# Mutating a nanobody against Contactin-associated protein-like 2

The target was the Laminin G-like domain of human Contactin-associated protein-like 2.

Target sequence: NAASFPNPSSYLHFSTFQGETSADISFYFKTLTPWGVFLENMGKEDFIKLELKSATEVSFSFDVGNGPVEIVVRSPTPLNDDQWHRVTAERNVKQASLQVDRLPQQIRKAPTEGHTRLELYSQLFVGGAGGQQGFLGCIRSLRMNGVTLDLEERAKVTSGFISGC

Starting nanobody, numbered sequentially along the chain: DVQLVESGGGLVQPGGSLRLSCAASGFTSSIVLMGWFRQAPGKEREFIGSIIVGNGKTFYAVSEKGRFTISRDNSKNTLYLQMNSLRPEDTAVYYCAAYALTSSGRLASYWGQGTLVTVSS

Structure prediction before any mutation:
Amino acid sequence: NAASFPNPSSYLHFSTFQGETSADISFYFKTLTPWGVFLENMGKEDFIKLELKSATEVSFSFDVGNGPVEIVVRSPTPLNDDQWHRVTAERNVKQASLQVDRLPQQIRKAPTEGHTRLELYSQLFVGGAGGQQGFLGCIRSLRMNGVTLDLEERAKVTSGFISGC
Amino acid sequence: DVQLVESGGGLVQPGGSLRLSCAASGFTSSIVLMGWFRQAPGKEREFIGSIIVGNGKTFYAVSEKGRFTISRDNSKNTLYLQMNSLRPEDTAVYYCAAYALTSSGRLASYWGQGTLVTVSS
């Protein structure tokens, strides 16, 4: 279950992510670019985002109303090497974590006070949010909170996308 | 036959310059991205930079700031890497890579066989 993103301004969209108190996100990506937005979902001031920030850095960031939090995993070798790389990101009221492939998991503790709920209103965008530099490459096996998103079917009905990689 | 063929490698003295070329041939569909990587002996492959074919936008590895320039001749489907102020640590095999759409519309990757650059006095 995969989608090709053949244009950096192209994206897929799904219903708003239901991750107010927890997130458990996993997927594989493959790319030749040193950048890319894998997914994002926005609210009024809240957001959740996963992206390739450089050839060697994957970032998981979010804001539940307390200001942005970012977790970065740094790879000793380029992740834009046209090989599949697995990303796993988790968040709950206590902490958040990010893991890429078999690299050491990075963990960030939640603040002891303030907001704890992620309030999102936009659609969930995979491959960026359109009109911006998004993602050029492939994404497969996207799971969010126990649900496998049907990338292949969504790509078939979205102009400019082809299922599979 | 789809091919990426690098050329322009060779021996150059420190401080010198080289221009590498990557000629793309046999593509029946659109190339959407081209880029350069390199691999020094005993080291992991390293990203140098890339260009998006449709808008010409370039991206470079932080370590290559200011010394290397990527450009492309759309009429010839040829990617260039201009390398200036070369140092011995730039010695490597330089690889061209590309993304193109297949006839089925899938995004497929292609790699050249590489061209050797040796920087030595």
């Amino acid at each position: 279950n995969a989608a090709s993103f053949p244009n950096p301004s192209s994206y897929l969209h799904f219903s708003t992510f239901q991750g107010e108190t927890s997130a458990d996100i996993s997927f594989y990506f493959k790319t030749l670019t040193p950048w890319g937005v894998f997914l994002e979902n926005m609210g009024k001031e809240d957001f959740i985002k996963l992206e390739l920030k450089s050839a060697t850095e994957v970032s998981f960031s979010f804001d539940v109303g307390n200001g942005p939090v970012e977790i970065v995993v740094r790879s000793p070798t380029p992740l834009n090497d046209d090989q599949w790389h697995r990303v796993t990101a988790e968040r709950n009221v206590k902490q958040a974590s990010l893991q890429v492939d078999r690299l050491p998991q990075q963990i960030r503790k939640a603040p002891t006070e303030g907001h704890t709920r992620l309030e999102l209103y936009s659609q969930l965008f995979v491959g960026g949010a359109g009109g911006q530099q998004g993602f050029l490459g492939c994404i497969r096996s996207l799971r969010m909170n126990g649900v496998t998103l049907d990338l292949e079917e969504r790509a078939k009905v979205t102009s400019g996308f082809i299922s599979g990689c | 036959d789809v091919q990426l063929v690098e050329s322009g490698g060779g021996l150059v003295q420190p401080g010198g310059s080289l221009r590498l070329s990557c000629a793309a041939s046999g593509f029946t569909s659109s190339i959407v991205l081209m880029g350069w990587f390199r691999q020094a002996p005993g080291k992991e492959r390293e990203f140098i930079g890339s260009i998006i074919v449709g808008n010409g936008k370039t991206f470079y590895a932080v370590s290559e700031k200011g010394r290397f320039t990527i450009s492309r001749d759309n009429s010839k489907n040829t990617l260039y890497l201009q390398m200036n102020s070369l140092r011995p640590e730039d010695t490597a095999v330089y690889y061209c890579a590309a993304y193109a759409l297949t006839s089925s519309g899938r995004l497929a990757s292609y790699w050249g066989q590489g061209t050797l650059v040796t920087v030595s006095s």

All structures here were modelled, and all binding outcomes were predicted from them rather than measured.

## Candidate 1: I52->F

Predicted binding worsened sharply with I52->F. In the starting design, the first incumbent, I52 of CDR2 lay against target W35. With phenylalanine, the nanobody could not be placed reliably, suggesting that a rigid ring was too bulky for this position.

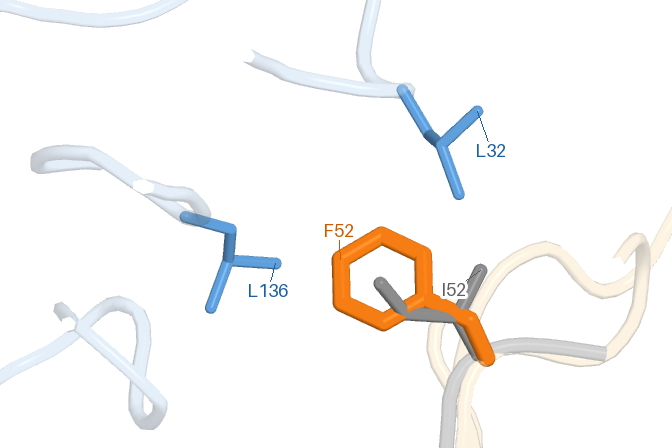
I52->F near target L32 and L136, with the old binder laid onto the new pose, the old side chain gray, the new one orange and target residues blue. Throughout, dashed lines are the polar contacts of just the one model drawn; a bond that most other predictions lack is treated as absent in the text.

## Candidate 2: L33->E

Against the incumbent, the L33->E variant lost heavily on predicted affinity. The binder's L33, in CDR1, had touched target L32, T33 and L136, and the mutant had no dependable binding mode. Burying a carboxylate against this largely nonpolar patch was probably costly.

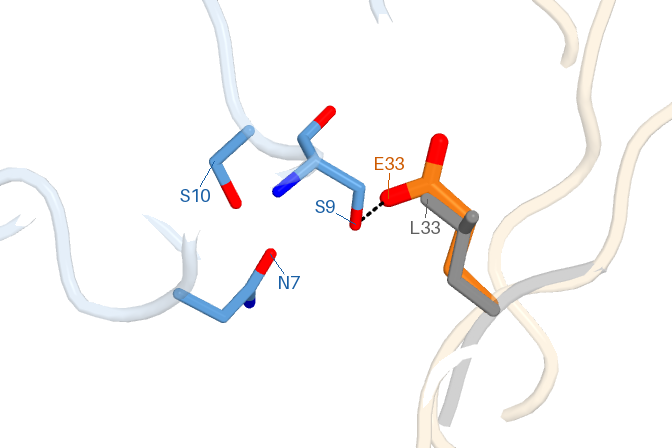
L33->E with target N7, S9 and S10, the old binder superimposed on the new pose.

## Candidate 3: L33->V

The L33->V variant, set against the incumbent, was probably a weaker binder in the predictions. Valine still reached target L32 and L136 but not T33. Binder Y99 lost its hydrogen bond to the target L32 backbone, although binder R106 gained one to the backbone of target C165. The shorter side chain may have underfilled the site.

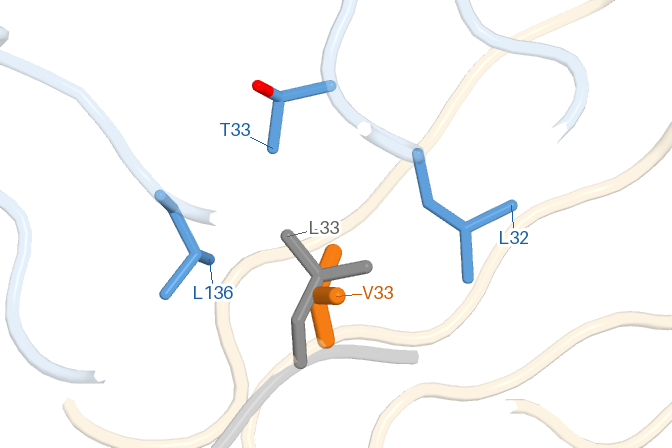
L33->V beside target L32, T33 and L136.

## Candidate 4: A98->Y

Our calculations indicated that A98->Y was roughly neutral toward complex formation. Alanine and tyrosine at this CDR3 position both only grazed target L32. New hydrogen bonds elsewhere, from binder W111 to target D82 and from the binder L107 backbone to target S4, brought no clear benefit, and the incumbent stayed.

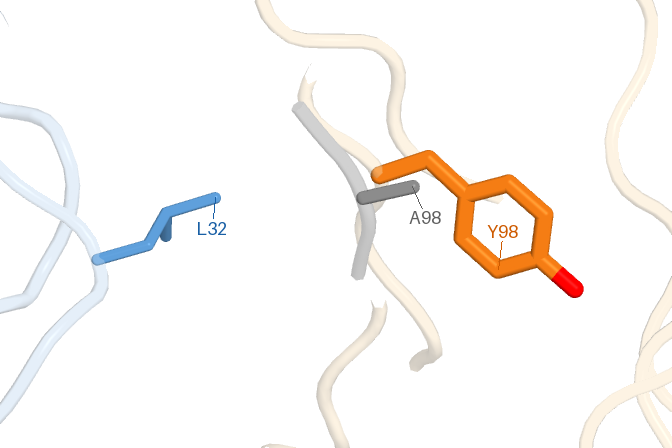
A98->Y beside target L32.

## Candidate 5: L101->F

Assessed for binding to the target, the L101->F variant was predicted to bind less strongly than the incumbent. L101 in CDR3 had made only glancing contact with target P6, yet phenylalanine left the complex uncertain. The ring may have crowded the loop.

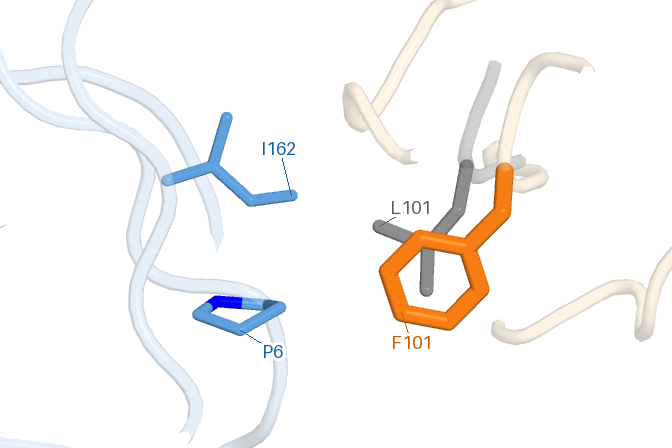
L101->F near target P6 and I162.

## Candidate 6: T58->K

Computed binding probably worsened with T58->K. This CDR2 threonine had no consistent contact with the target, and the lysine variant could not be positioned with confidence. The contacts did not explain the result.

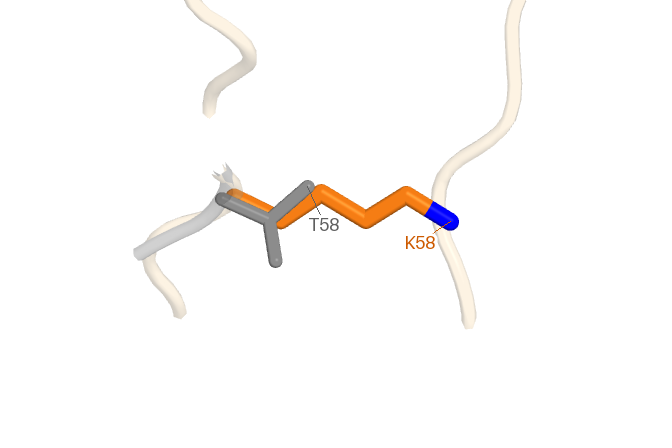
T58->K, with no target residue close enough to draw.

## Candidate 7: L101->W

Against the incumbent, the L101->W variant lost on predicted affinity. Leucine's light touch on target P6 again gave way to an uncertain complex. Both aromatic replacements fared poorly, suggesting that this part of CDR3 had little room for a ring.

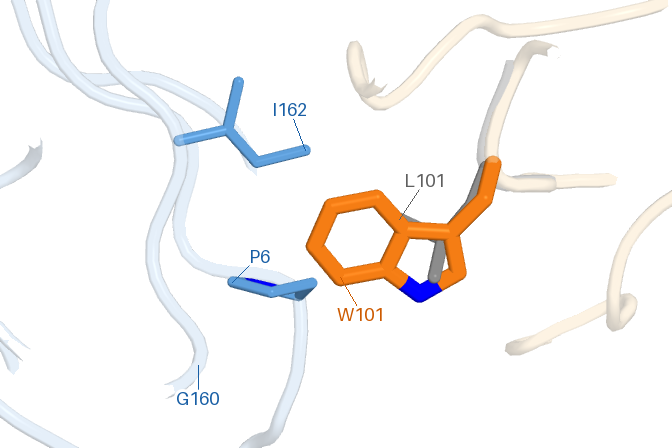
L101->W near target P6, G160 and I162.

## Candidate 8: V32->E

The V32->E variant was modelled as a weaker binder than the incumbent. V32 in CDR1 had rested against target L136, whereas glutamate yielded no reliable arrangement. As at binder position 33, a negative charge seemed ill suited to a leucine partner.

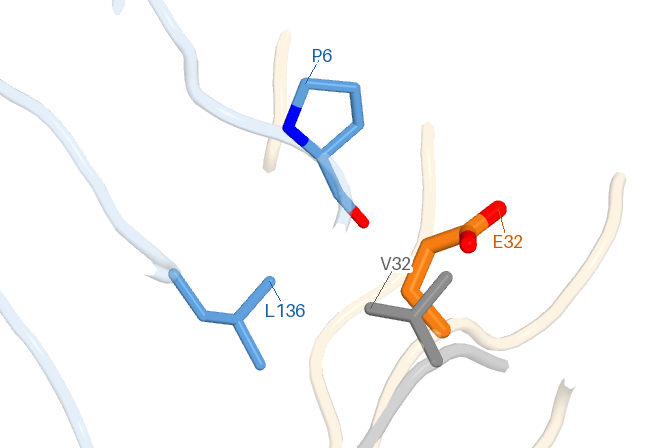
V32->E near target P6 and L136.

## Candidate 9: L107->Y

Our calculations indicated that L107->Y neither favored nor disfavored complex formation. L107 in CDR3 had covered target P6, L136 and G137. The mutant adopted a different pose, with tyrosine against target P8, T33 and W35 and hydrogen bonds to T33 and the backbones of W35 and Q132. The tie therefore did not show that tyrosine fitted the original site. Leucine was retained.

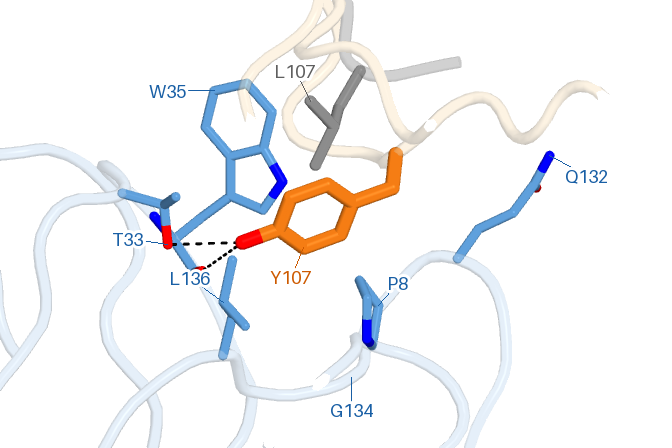
L107->Y with target P8, T33, W35 and Q132, the old binder overlaid on the new pose.

## Candidate 10: V32->M

When the V32->M variant was assessed, it was predicted to bind about as strongly as the incumbent. Where valine had leaned on target L136, methionine only brushed it and target P6. Binder Y99 lost its hydrogen bond to target D82, while binder R106 gained one to the target C165 backbone. These changes may have offset each other, and the starting design remained the incumbent.

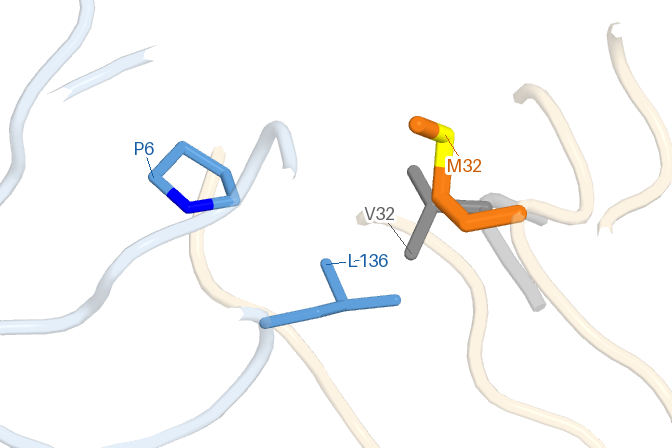
V32->M near target P6 and L136.

## Candidate 11: I52->L

Predicted binding improved with I52->L, and this candidate became the incumbent. Leucine met target W35 just as isoleucine had, so no new partner explained the gain. Moving the branch point one carbon outward may have improved the fit against the indole without adding the bulk of phenylalanine.

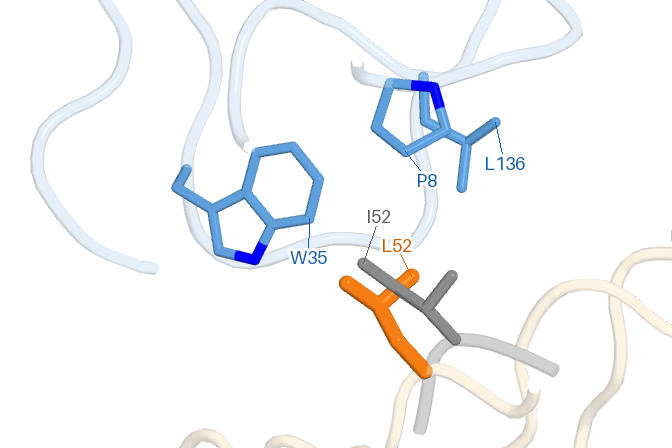
I52->L beside target P8, W35 and L136.

## Candidate 12: G54->I

Against the new incumbent, the G54->I variant tied on predicted affinity and was not kept. Neither residue at this CDR2 position engaged the target consistently, so the added side chain probably had little to contribute. Contacts gained elsewhere, including binder F37 with target D81, made no evident difference.

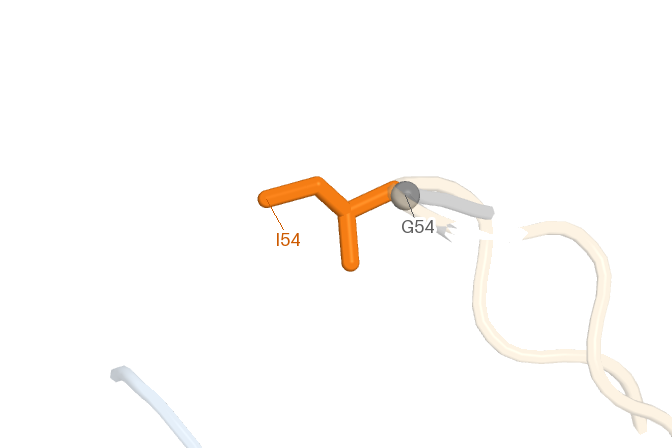
G54->I, with no target residue near enough to show.

## Candidate 13: R106->M

The R106->M variant, set against the incumbent, was predicted to be a far stronger binder. Arginine at this CDR3 position had touched target I162. Methionine lay against target G164 and C165, while binder Y99 gained packing with target D82 and G137. An uncharged side chain plausibly suited this C-terminal stretch better, since it cost less to remove from water. The mutation was carried forward with I52->L.

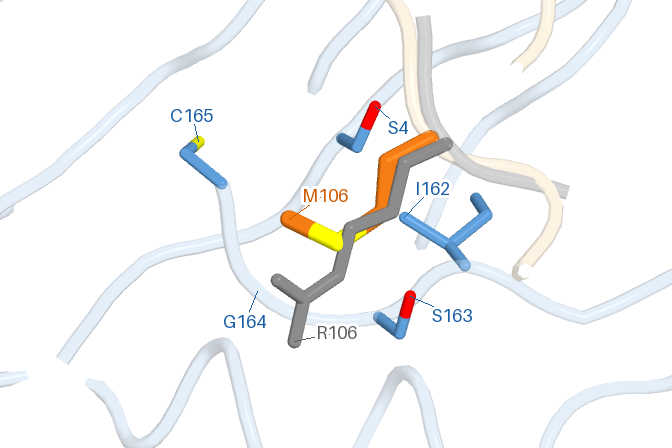
R106->M near target S4 and I162 through C165.

## Candidate 14: A108->R

Our calculations indicated that A108->R favored complex formation, and it joined I52->L/R106->M in the incumbent. Neither alanine nor arginine at this CDR3 position made lasting contact with the target, so the contacts left the gain unexplained. Longer-range electrostatics or an effect on loop shape were possibilities only.

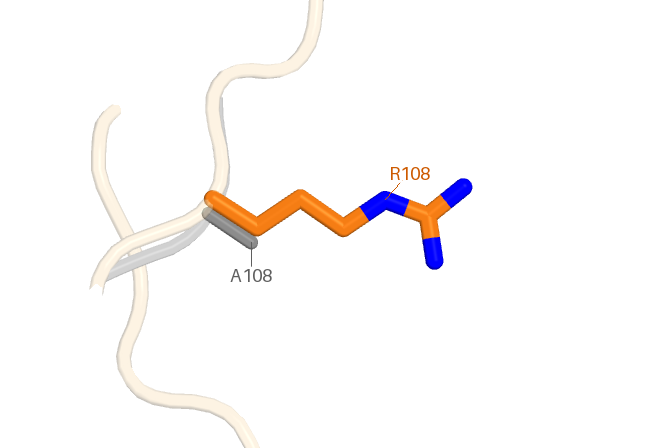
A108->R, with no target residue within drawing distance.

## Candidate 15: F59->V

Assessed for target binding, the F59->V variant was expected to bind about as strongly as the incumbent. F59 in CDR2 had spanned target P34, W35 and Q133, whereas valine reached only P34. New packing of binder K57 with target Q133 and binder A97 with target L32 may have compensated. The ring appeared dispensable, though the incumbent kept it.

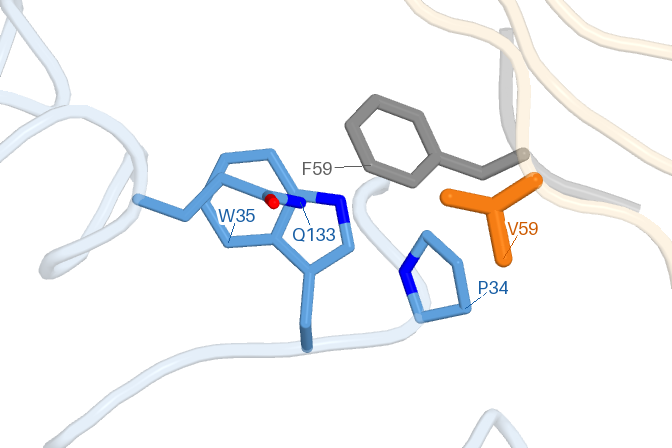
F59->V beside target P34, W35 and Q133.

## Candidate 16: M106->T

Predicted binding held with M106->T. In the incumbent, methionine now touched target I162 and C165. Threonine kept both and added target S4, while binder F37 lost contact with target L32. That such different uncharged residues tied suggested that the earlier gain came mainly from removing arginine. Methionine stayed.

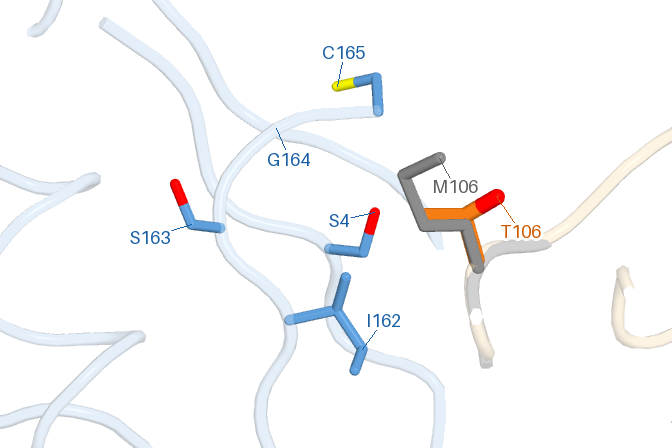
M106->T near target S4 and I162 through C165.

## The final design and what the target favored

The best design was I52->L/R106->M/A108->R, predicted to bind far better than the starting nanobody through a confidently modelled interface.

Final sequence: DVQLVESGGGLVQPGGSLRLSCAASGFTSSIVLMGWFRQAPGKEREFIGSILVGNGKTFYAVSEKGRFTISRDNSKNTLYLQMNSLRPEDTAVYYCAAYALTSSGMLRSYWGQGTLVTVSS

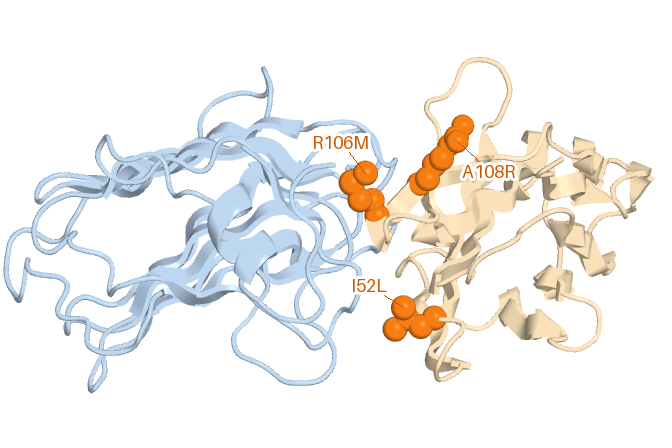
The whole final complex, with the target pale blue, the binder pale orange and the I52->L/R106->M/A108->R side chains as orange spheres.

The predictions favored a largely nonpolar binder surface laid across the target's loops. Binder L33, F37, Y99 and W111 gathered around target L32, while binder V32, L33, Y99 and L107 covered target L136. Binder F47 and F59 met target P34, and binder L52 and F59 met target W35. Hydrogen bonds ran from binder Y99 and S109 to target D82 and from binder K57 to target Q133, though these polar residues were never varied.

Among the side chains tried, the predictions favored leucine at binder positions 33, 52 and 101, a nonpolar residue at 32, uncharged methionine or threonine at 106, and arginine at 108. Positions 54, 59 and 98 tolerated changes in size. The predictions disfavored glutamate at 32 or 33, aromatic rings at 52 or 101, arginine at 106, and probably valine at 33 and lysine at 58. Matching local shape and polarity appeared to matter more than simply adding contacts.